Fitting a nanobody to a mixed surface on a DUF4174 protein

A surface that mixes hydrocarbon with charge poses a double problem: a binder must cover the nonpolar side chains without stranding the polar groups beside them. The target here, a DUF4174 domain-containing protein from Bacteroidota, offered such a site, assembled from helices, strands and loops. All structures and binding effects described are computed predictions, with no experiments behind them.

Target sequence: MNYLKKILFALPLFGALLGSAQDLSKHKWENRLILLITDDENNSTFKSQIVEFRKDLTGLNERKLIIYQVMPGEYKTGLNGETKIKSSRLYKDYKKSDAGFEVVLLGLDGGVKLQQNELLSLEKLYATIDAMPMRRREIERK

Starting nanobody sequence: DVQLQESGGGLVQAGGSLRLSCAASGSIGSNHFMGWWRQAPGKEREFVARINSKGNTFLADSVKGRFTISIDSAENTLALQMNRLKPEDTAVYYCFALNVGAYWGQGTQVTVSS

The predicted pose of the binder on its target:
Amino acid sequence: MNYLKKILFALPLFGALLGSAQDLSKHKWENRLILLITDDENNSTFKSQIVEFRKDLTGLNERKLIIYQVMPGEYKTGLNGETKIKSSRLYKDYKKSDAGFEVVLLGLDGGVKLQQNELLSLEKLYATIDAMPMRRREIERK
Amino acid sequence: DVQLQESGGGLVQAGGSLRLSCAASGSIGSNHFMGWWRQAPGKEREFVARINSKGNTFLADSVKGRFTISIDSAENTLALQMNRLKPEDTAVYYCFALNVGAYWGQGTQVTVSS
């Protein structure tokens, strides 16, 4: 488990990172991403998170947000979940806890900027994004 | 919600060309991405091409050099120019728009005869 796990851990991490980069690379420097990671679509926090984000679609779009709904064996595109893709890569790459729900914010550079198990309010989301240098530049250009 | 309506599909001989169009509700430039996906019988829907609001494009390897994606802001339409068509390009082609939501058109059939 000790040094062999460290060696194997490095190899799977590299492969997983490469695969994850390919899945999301089309968004780098164009969009911020939210991953709504749930073990079950009926999870109450997941459902509440969808309702929270539906309160201000304009504000989400203005911040260049794209939403993925991520389950262990598939993910769906958009807050409305219209496109289903069979893949476990996003779940494996980004799920960090045993909680039934996690929300992850990825910045324009693809780095994780926020990750939590409880509902992410629009207020906290916007405060986090609006403090970013690239977001301030977007606002100034308007 | 974004409503999408495709046109321009049909029957064409191998080596021929087709131009698909997609009319979008609202300003076409307000979407983060627009693009084309296709689905052949018995296969999963696969990516073809996308264009972002800044005009940057990306195409699948299988169509690179043969297909061109563009936006006509004056007509508020997305286009896919398909050249040197092959029988393998036979599919239903779907227009796609992405903002915080994901939206699909009804699809248009493209059939490439050998």

Numbering runs sequentially along each chain, without an antibody scheme. All changes were made in the nanobody, and each variant was built on, and compared with, the best design so far. Initially, the binder's CDR3 loop lay against the target's L57, L60, N61, I66, I67 and T77 to N80, while CDR1 and CDR2 reached the target's K26, H27, E30 and K64.

The first variant combined R50Y in CDR2 with N99R in CDR3, whose original residues rested on the target's K26 and N61, respectively. The predicted effect was strongly negative. No reliable binding arrangement emerged, so neither change could be singled out.

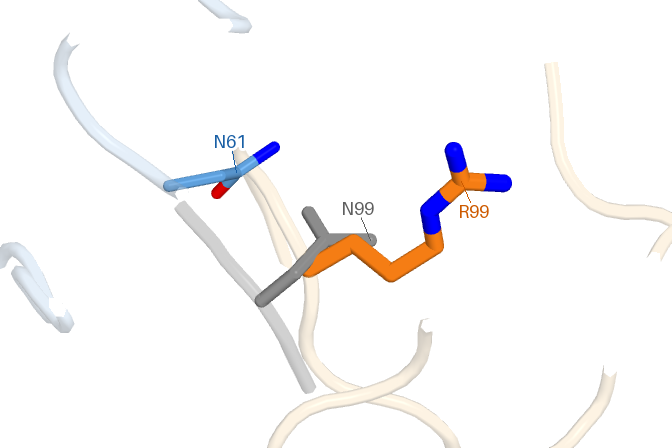
N99R near the target's N61, with the variant overlaid on the earlier pose, the old side chain gray, the new one orange and target residues blue. Dashes in these pictures mark polar contacts in a single prediction; the text counts only contacts that most of the models share.

F33W enlarged a CDR1 ring that lay against the target's H27 and I66. Predicted affinity rose, and the change was kept. Tryptophan left I66 and covered K26 and H27, perhaps because its broader face suited the lysine's hydrocarbon stem.

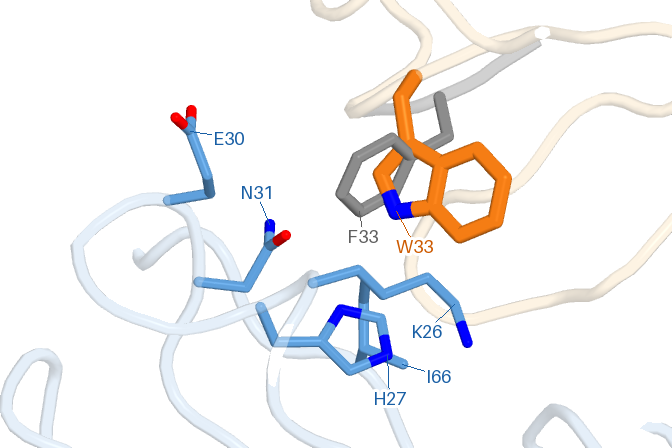
F33W with the target's K26, H27, E30, N31 and I66.

N56R in CDR2 came with G101L in CDR3. The asparagine had only grazed the target's E30, and the glycine its G78, L79 and N80. The calculation favored the pair, and both were carried forward. In a shifted pose, arginine formed a salt bridge with E30 and leucine settled against L57, L79 and N80. Charge pairing and nonpolar burial may both have contributed.

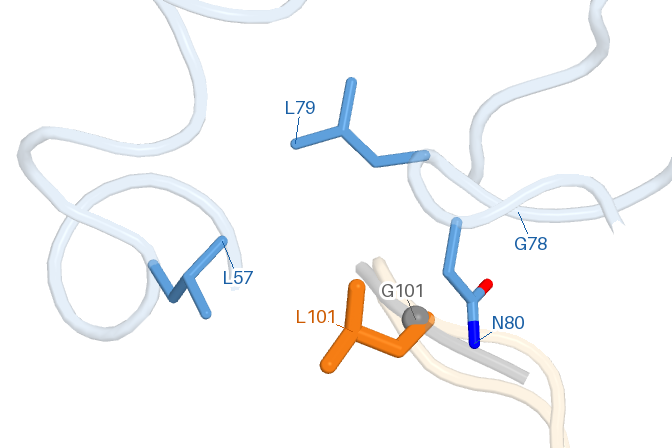
G101L with the target's L57, G78, L79 and N80.

R50T, N52Q and V100Y were tried together. R50 hardly reached the target's Q22 and K26, whereas N52 hydrogen-bonded to its E30. V100 nestled among the target's L57, L60, N61 and I67, with backbone hydrogen bonds to N61 and L79. Predicted affinity fell sharply. No dependable pose was found; tyrosine may have overfilled the valine's niche, though the other changes could also have mattered.

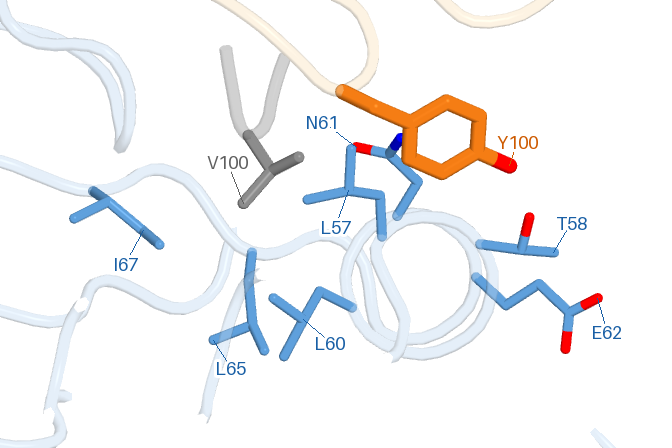
V100Y overlaid on the earlier pose, near the target's L57, L60, N61, L65 and I67.

Another variant carried N31D, F58I and L101Y. The binder's N31, in CDR1, hydrogen-bonded to the target's N61 backbone and touched K64; F58, in CDR2, lay on the target's K26, and L101 on its L57, L79 and N80. The calculation disfavored this set. Isoleucine and tyrosine kept their predecessors' partners, but aspartate lost the hydrogen bond, plausibly because it cannot donate one to a carbonyl.

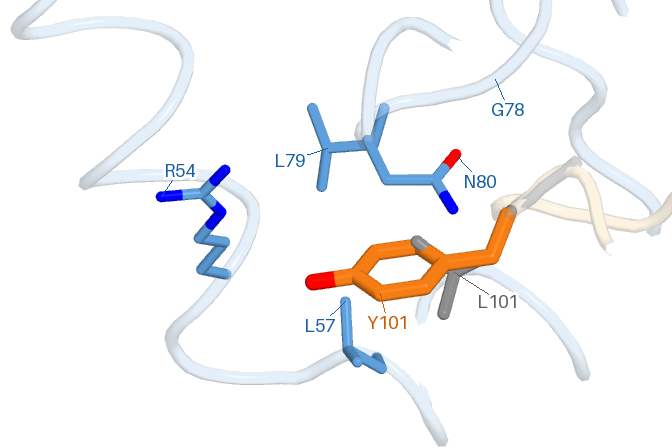
L101Y with the target's R54, L57, G78, L79 and N80.

R56F, V100S and A102N replaced the arginine paired with the target's E30, the buried valine, and a CDR3 alanine that touched the target's T77 and hydrogen-bonded through its backbone to N80. The predicted effect was negative. Serine added hydrogen bonds to N61 and L65, and asparagine to T77 and T83. These apparently could not repay the lost salt bridge and the lost packing against L57 and I67.

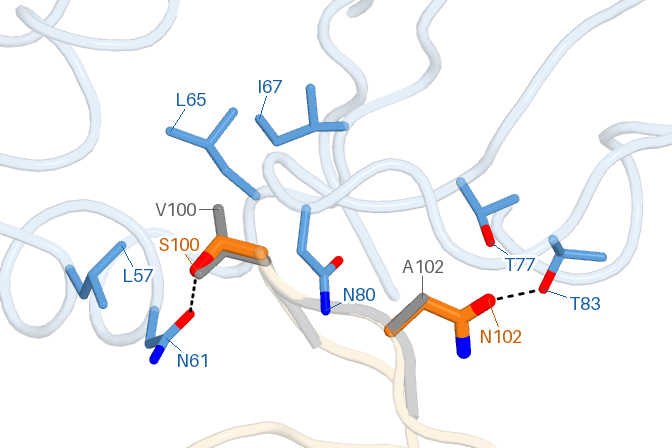
V100S and A102N with the target's L57, N61, L65, I67, T77, N80 and T83.

W33Y accompanied V100F. By now the tryptophan touched the target's E30 and hydrogen-bonded to the target's N31, while valine occupied its usual niche. Predicted affinity dropped steeply. The pose shifted, and tyrosine lay against K26, H27 and I66. Phenylalanine kept the valine's packing partners but lost the backbone bond to N61, and the binder's L101 left L57, suggesting that the ring displaced the loop.

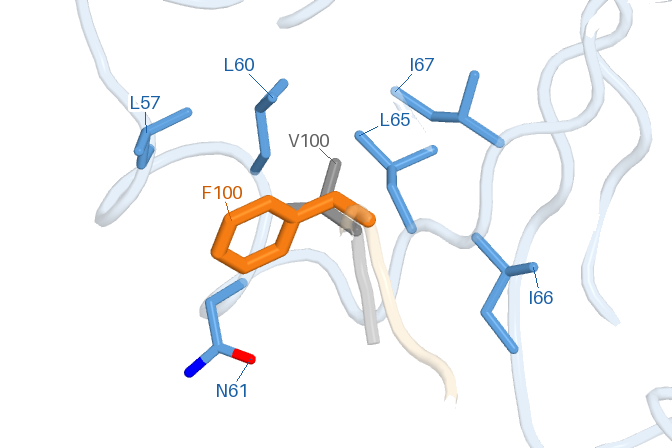
V100F with the target's L57, L60, N61, L65, I66 and I67.

N31D, R56F and V100T altered the binder residues that bonded to the target's N61 backbone, paired with its E30 and filled the niche beside its L57. This combination was disfavored by the calculation. Both the hydrogen bond from position 31 and the salt bridge disappeared. Threonine, though shaped like valine, gave up L57 while adding polar bonds, so several losses probably contributed.

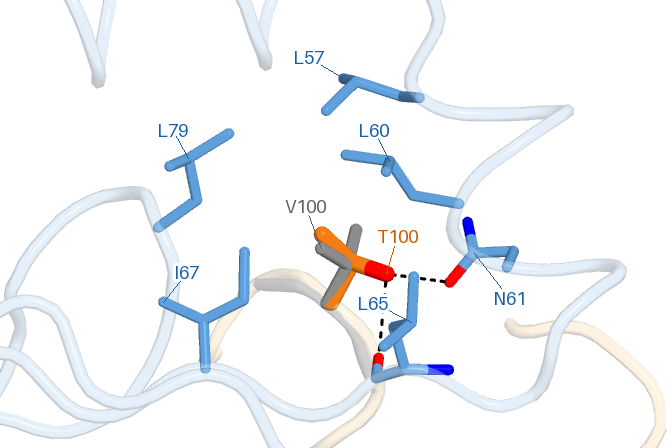
V100T with the target's L57, L60, N61, L65, I67 and L79.

L101S alone shortened the side chain resting on the target's L57, L79 and N80. The predicted effect was large and negative. Serine merely brushed G78, L79 and N80 and no longer reached L57. This isolated change suggested that hydrophobic bulk here mattered greatly.

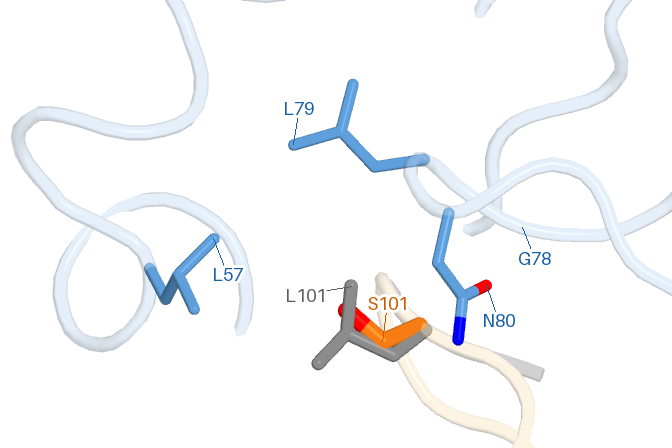
L101S with the target's L57, G78, L79 and N80.

R50Y, F58Q and L101F followed. Arginine had skimmed the target's Q22 and K26, F58 had leaned on K26, and leucine had covered L57, L79 and N80. Predicted affinity was essentially unchanged, and the variant was not adopted. Tyrosine took up contact with K26 as glutamine withdrew, while F101 retained the leucine's partners and added R54. One ring may have compensated for another on the lysine.

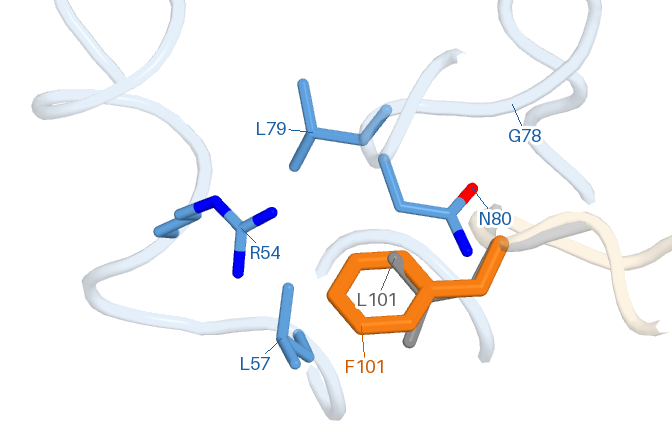
L101F with the target's R54, L57, G78, L79 and N80.

W33P and A102G replaced the ring contacting the target's E30 and N31 and the alanine beside its T77 and N80. The calculation strongly disfavored them. No trustworthy pose resulted. Proline restricts a backbone and glycine loosens it, so either might have disturbed its loop.

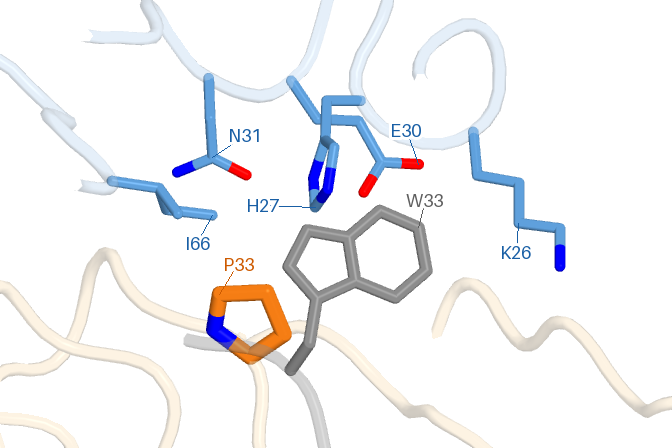
W33P with the target's K26, H27, E30, N31 and I66.

W33F was paired with L98F in CDR3. Tryptophan had contacted the target's E30 and N31, and leucine its I66 and T77. The predicted effect was positive, making this the best design so far. F33 lay on K26 and H27, and F98 on T77. The binder's F47, F58 and W104 gained contacts with the target's K26, S25 and T77, respectively. Since tryptophan had earlier been preferred, the gain may reflect position 98 or the changed surroundings.

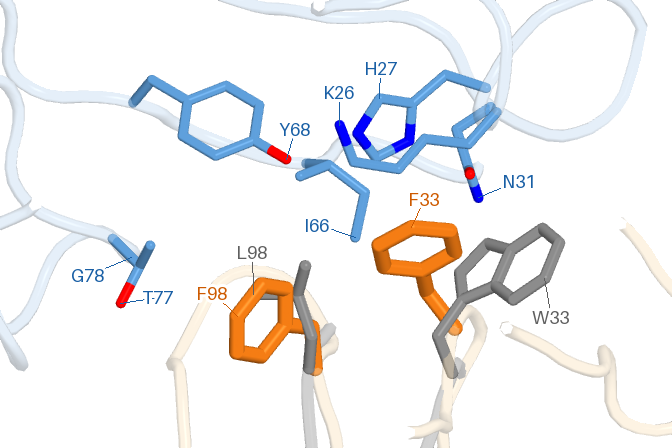
W33F and L98F with the target's K26, H27, N31, I66, Y68, T77 and G78.

R50D came with A102N. Arginine now hydrogen-bonded to the target's K26 backbone and touched K26 and E30, while alanine still met T77 and N80. Predicted affinity fell. Aspartate formed a salt bridge with K26, and asparagine added hydrogen bonds to T77 and N80. However, the binder's N52 and R56 lost their bonds to the target's E30, a disruption that a new bridge from the binder's K54 perhaps could not offset.

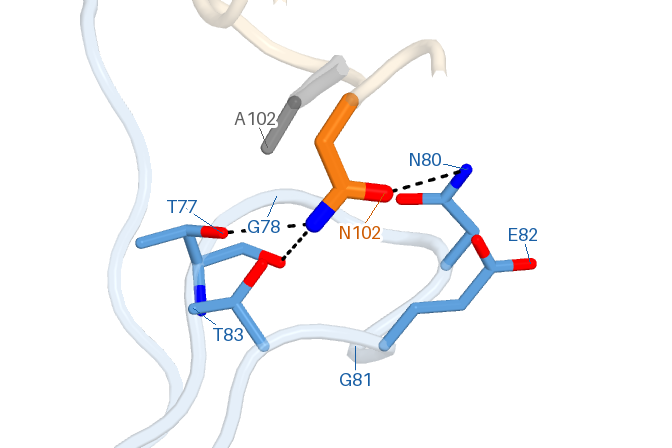
A102N with the target's T77, G78, N80, G81, E82 and T83.

H32Y in CDR1, S53P in CDR2 and F98D were made together. Histidine had hydrogen-bonded to the target's N61 and touched K64 and I66, serine had no persistent partner, and phenylalanine rested on T77. The calculation favored this variant, and all three changes were retained. Neither Y32 nor P53 held a steady contact, and D98 lay against I66, an unlikely partner for a charge. The binder's R50 gained hydrogen bonds to the target's H27 and N31, but the changed residues' own contacts did not explain the improvement.

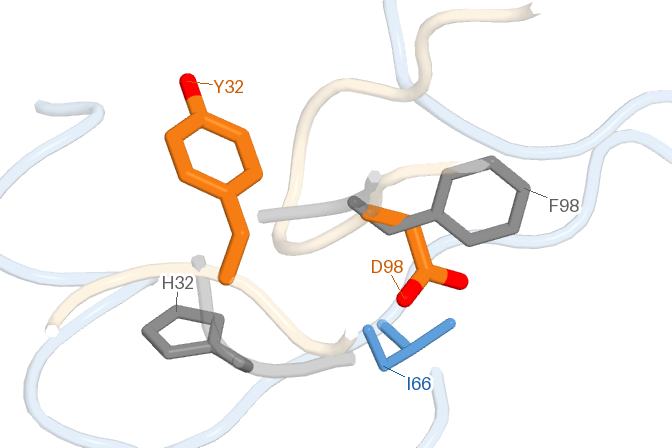
H32Y and F98D with the target's I66, the old binder overlaid on the new pose.

F33H, F58L and D98Y changed residues lying, respectively, on the target's E30 and N31, its S25 and K26, and its I66. Their predicted effect was negative. Tyrosine reached H27 as well as I66, but histidine kept only a hydrogen bond to N31, leucine lost S25, and the binder's R50 lost its bond to H27. A looser hold on this polar patch was a possible cause.

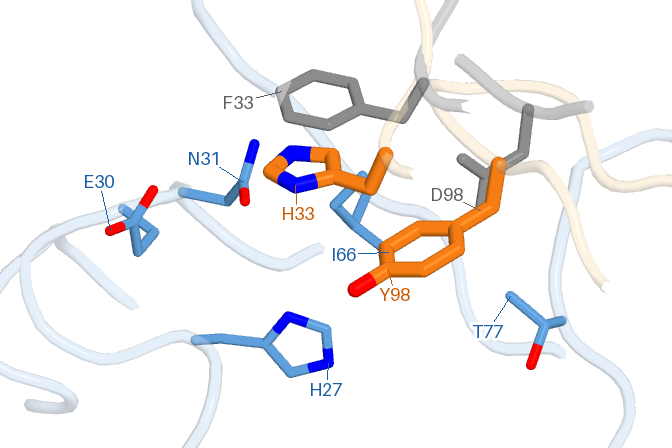
F33H and D98Y with the target's H27, E30, N31, I66 and T77.

R50Q and V100S replaced the arginine bonded to the target's K26, H27 and N31 and the valine enclosed by its L57, L60, N61 and I67. Predicted affinity fell a long way. Glutamine held only K26, and serine again traded packing for hydrogen bonds, probably weakening both regions at once.

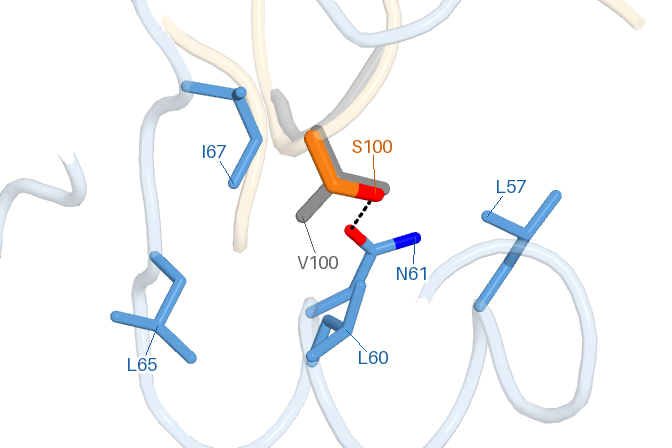
V100S with the target's L57, L60, N61, L65 and I67.

F33L and V100M exchanged the ring on the target's E30 and N31, and that same valine, for other nonpolar residues. The pair was heavily disfavored by the calculation. Leucine kept only N31, while methionine reached L65 but lost L57 and the backbone bond to N61. Hydrophobicity without the matching shape was apparently insufficient.

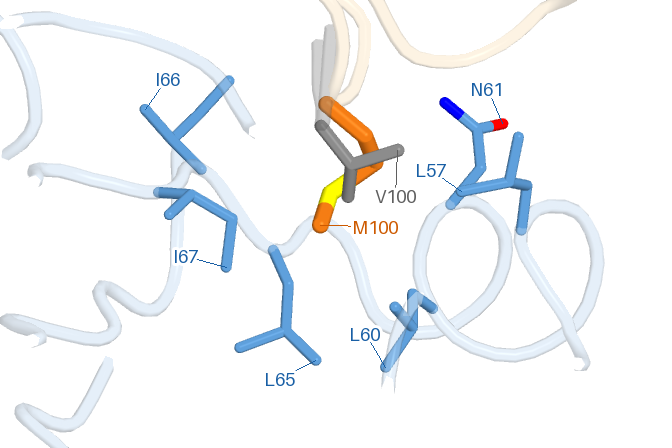
V100M with the target's L57, L60, N61, L65, I66 and I67.

The best design overall carried H32Y, S53P, N56R, L98D and G101L, with phenylalanine restored at position 33. Its predicted affinity was far above the start's, and its interface was modelled with confidence.

Final nanobody sequence: DVQLQESGGGLVQAGGSLRLSCAASGSIGSNYFMGWWRQAPGKEREFVARINPKGRTFLADSVKGRFTISIDSAENTLALQMNRLKPEDTAVYYCFADNVLAYWGQGTQVTVSS

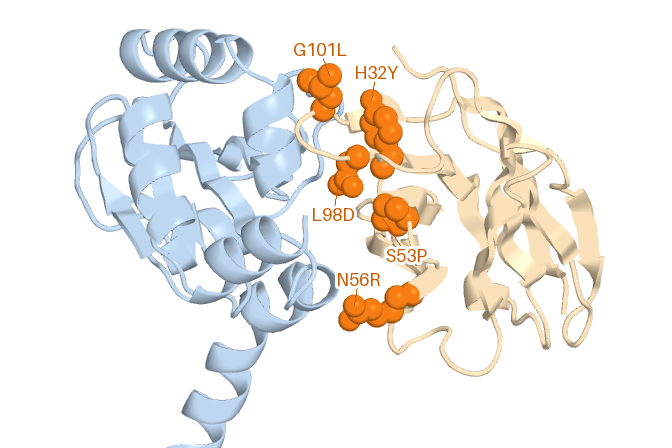
The final complex, with the target pale blue, the binder pale orange and side chains differing from the start as orange spheres.

Against this target, the predictions favor a CDR3 anchored by valine at 100, packed among the target's L57, L60, N61 and I67 and backbone-bonded to N61 and L79. Every variant replacing it lost ground, although none changed it alone. They also favor a sizeable hydrophobic residue at binder position 101, even though the final leucine kept only the target's N80, and alanine at 102 beside the target's T77. Position 98 accepted quite different chemistries.

On the polar side, the predictions favor phenylalanine or tryptophan at binder position 33, an aromatic ring on the target's K26, and the binder's R50, N52 and R56 bonding to the target's K26, H27, E30 and N31. The binder's framework residues W37, E44 and W104 extend the interface over the target's T83, I85 and K86. The calculations argue against shrinking position 101, enlarging position 100, or giving up nonpolar packing and the E30 salt bridge for additional hydrogen bonds.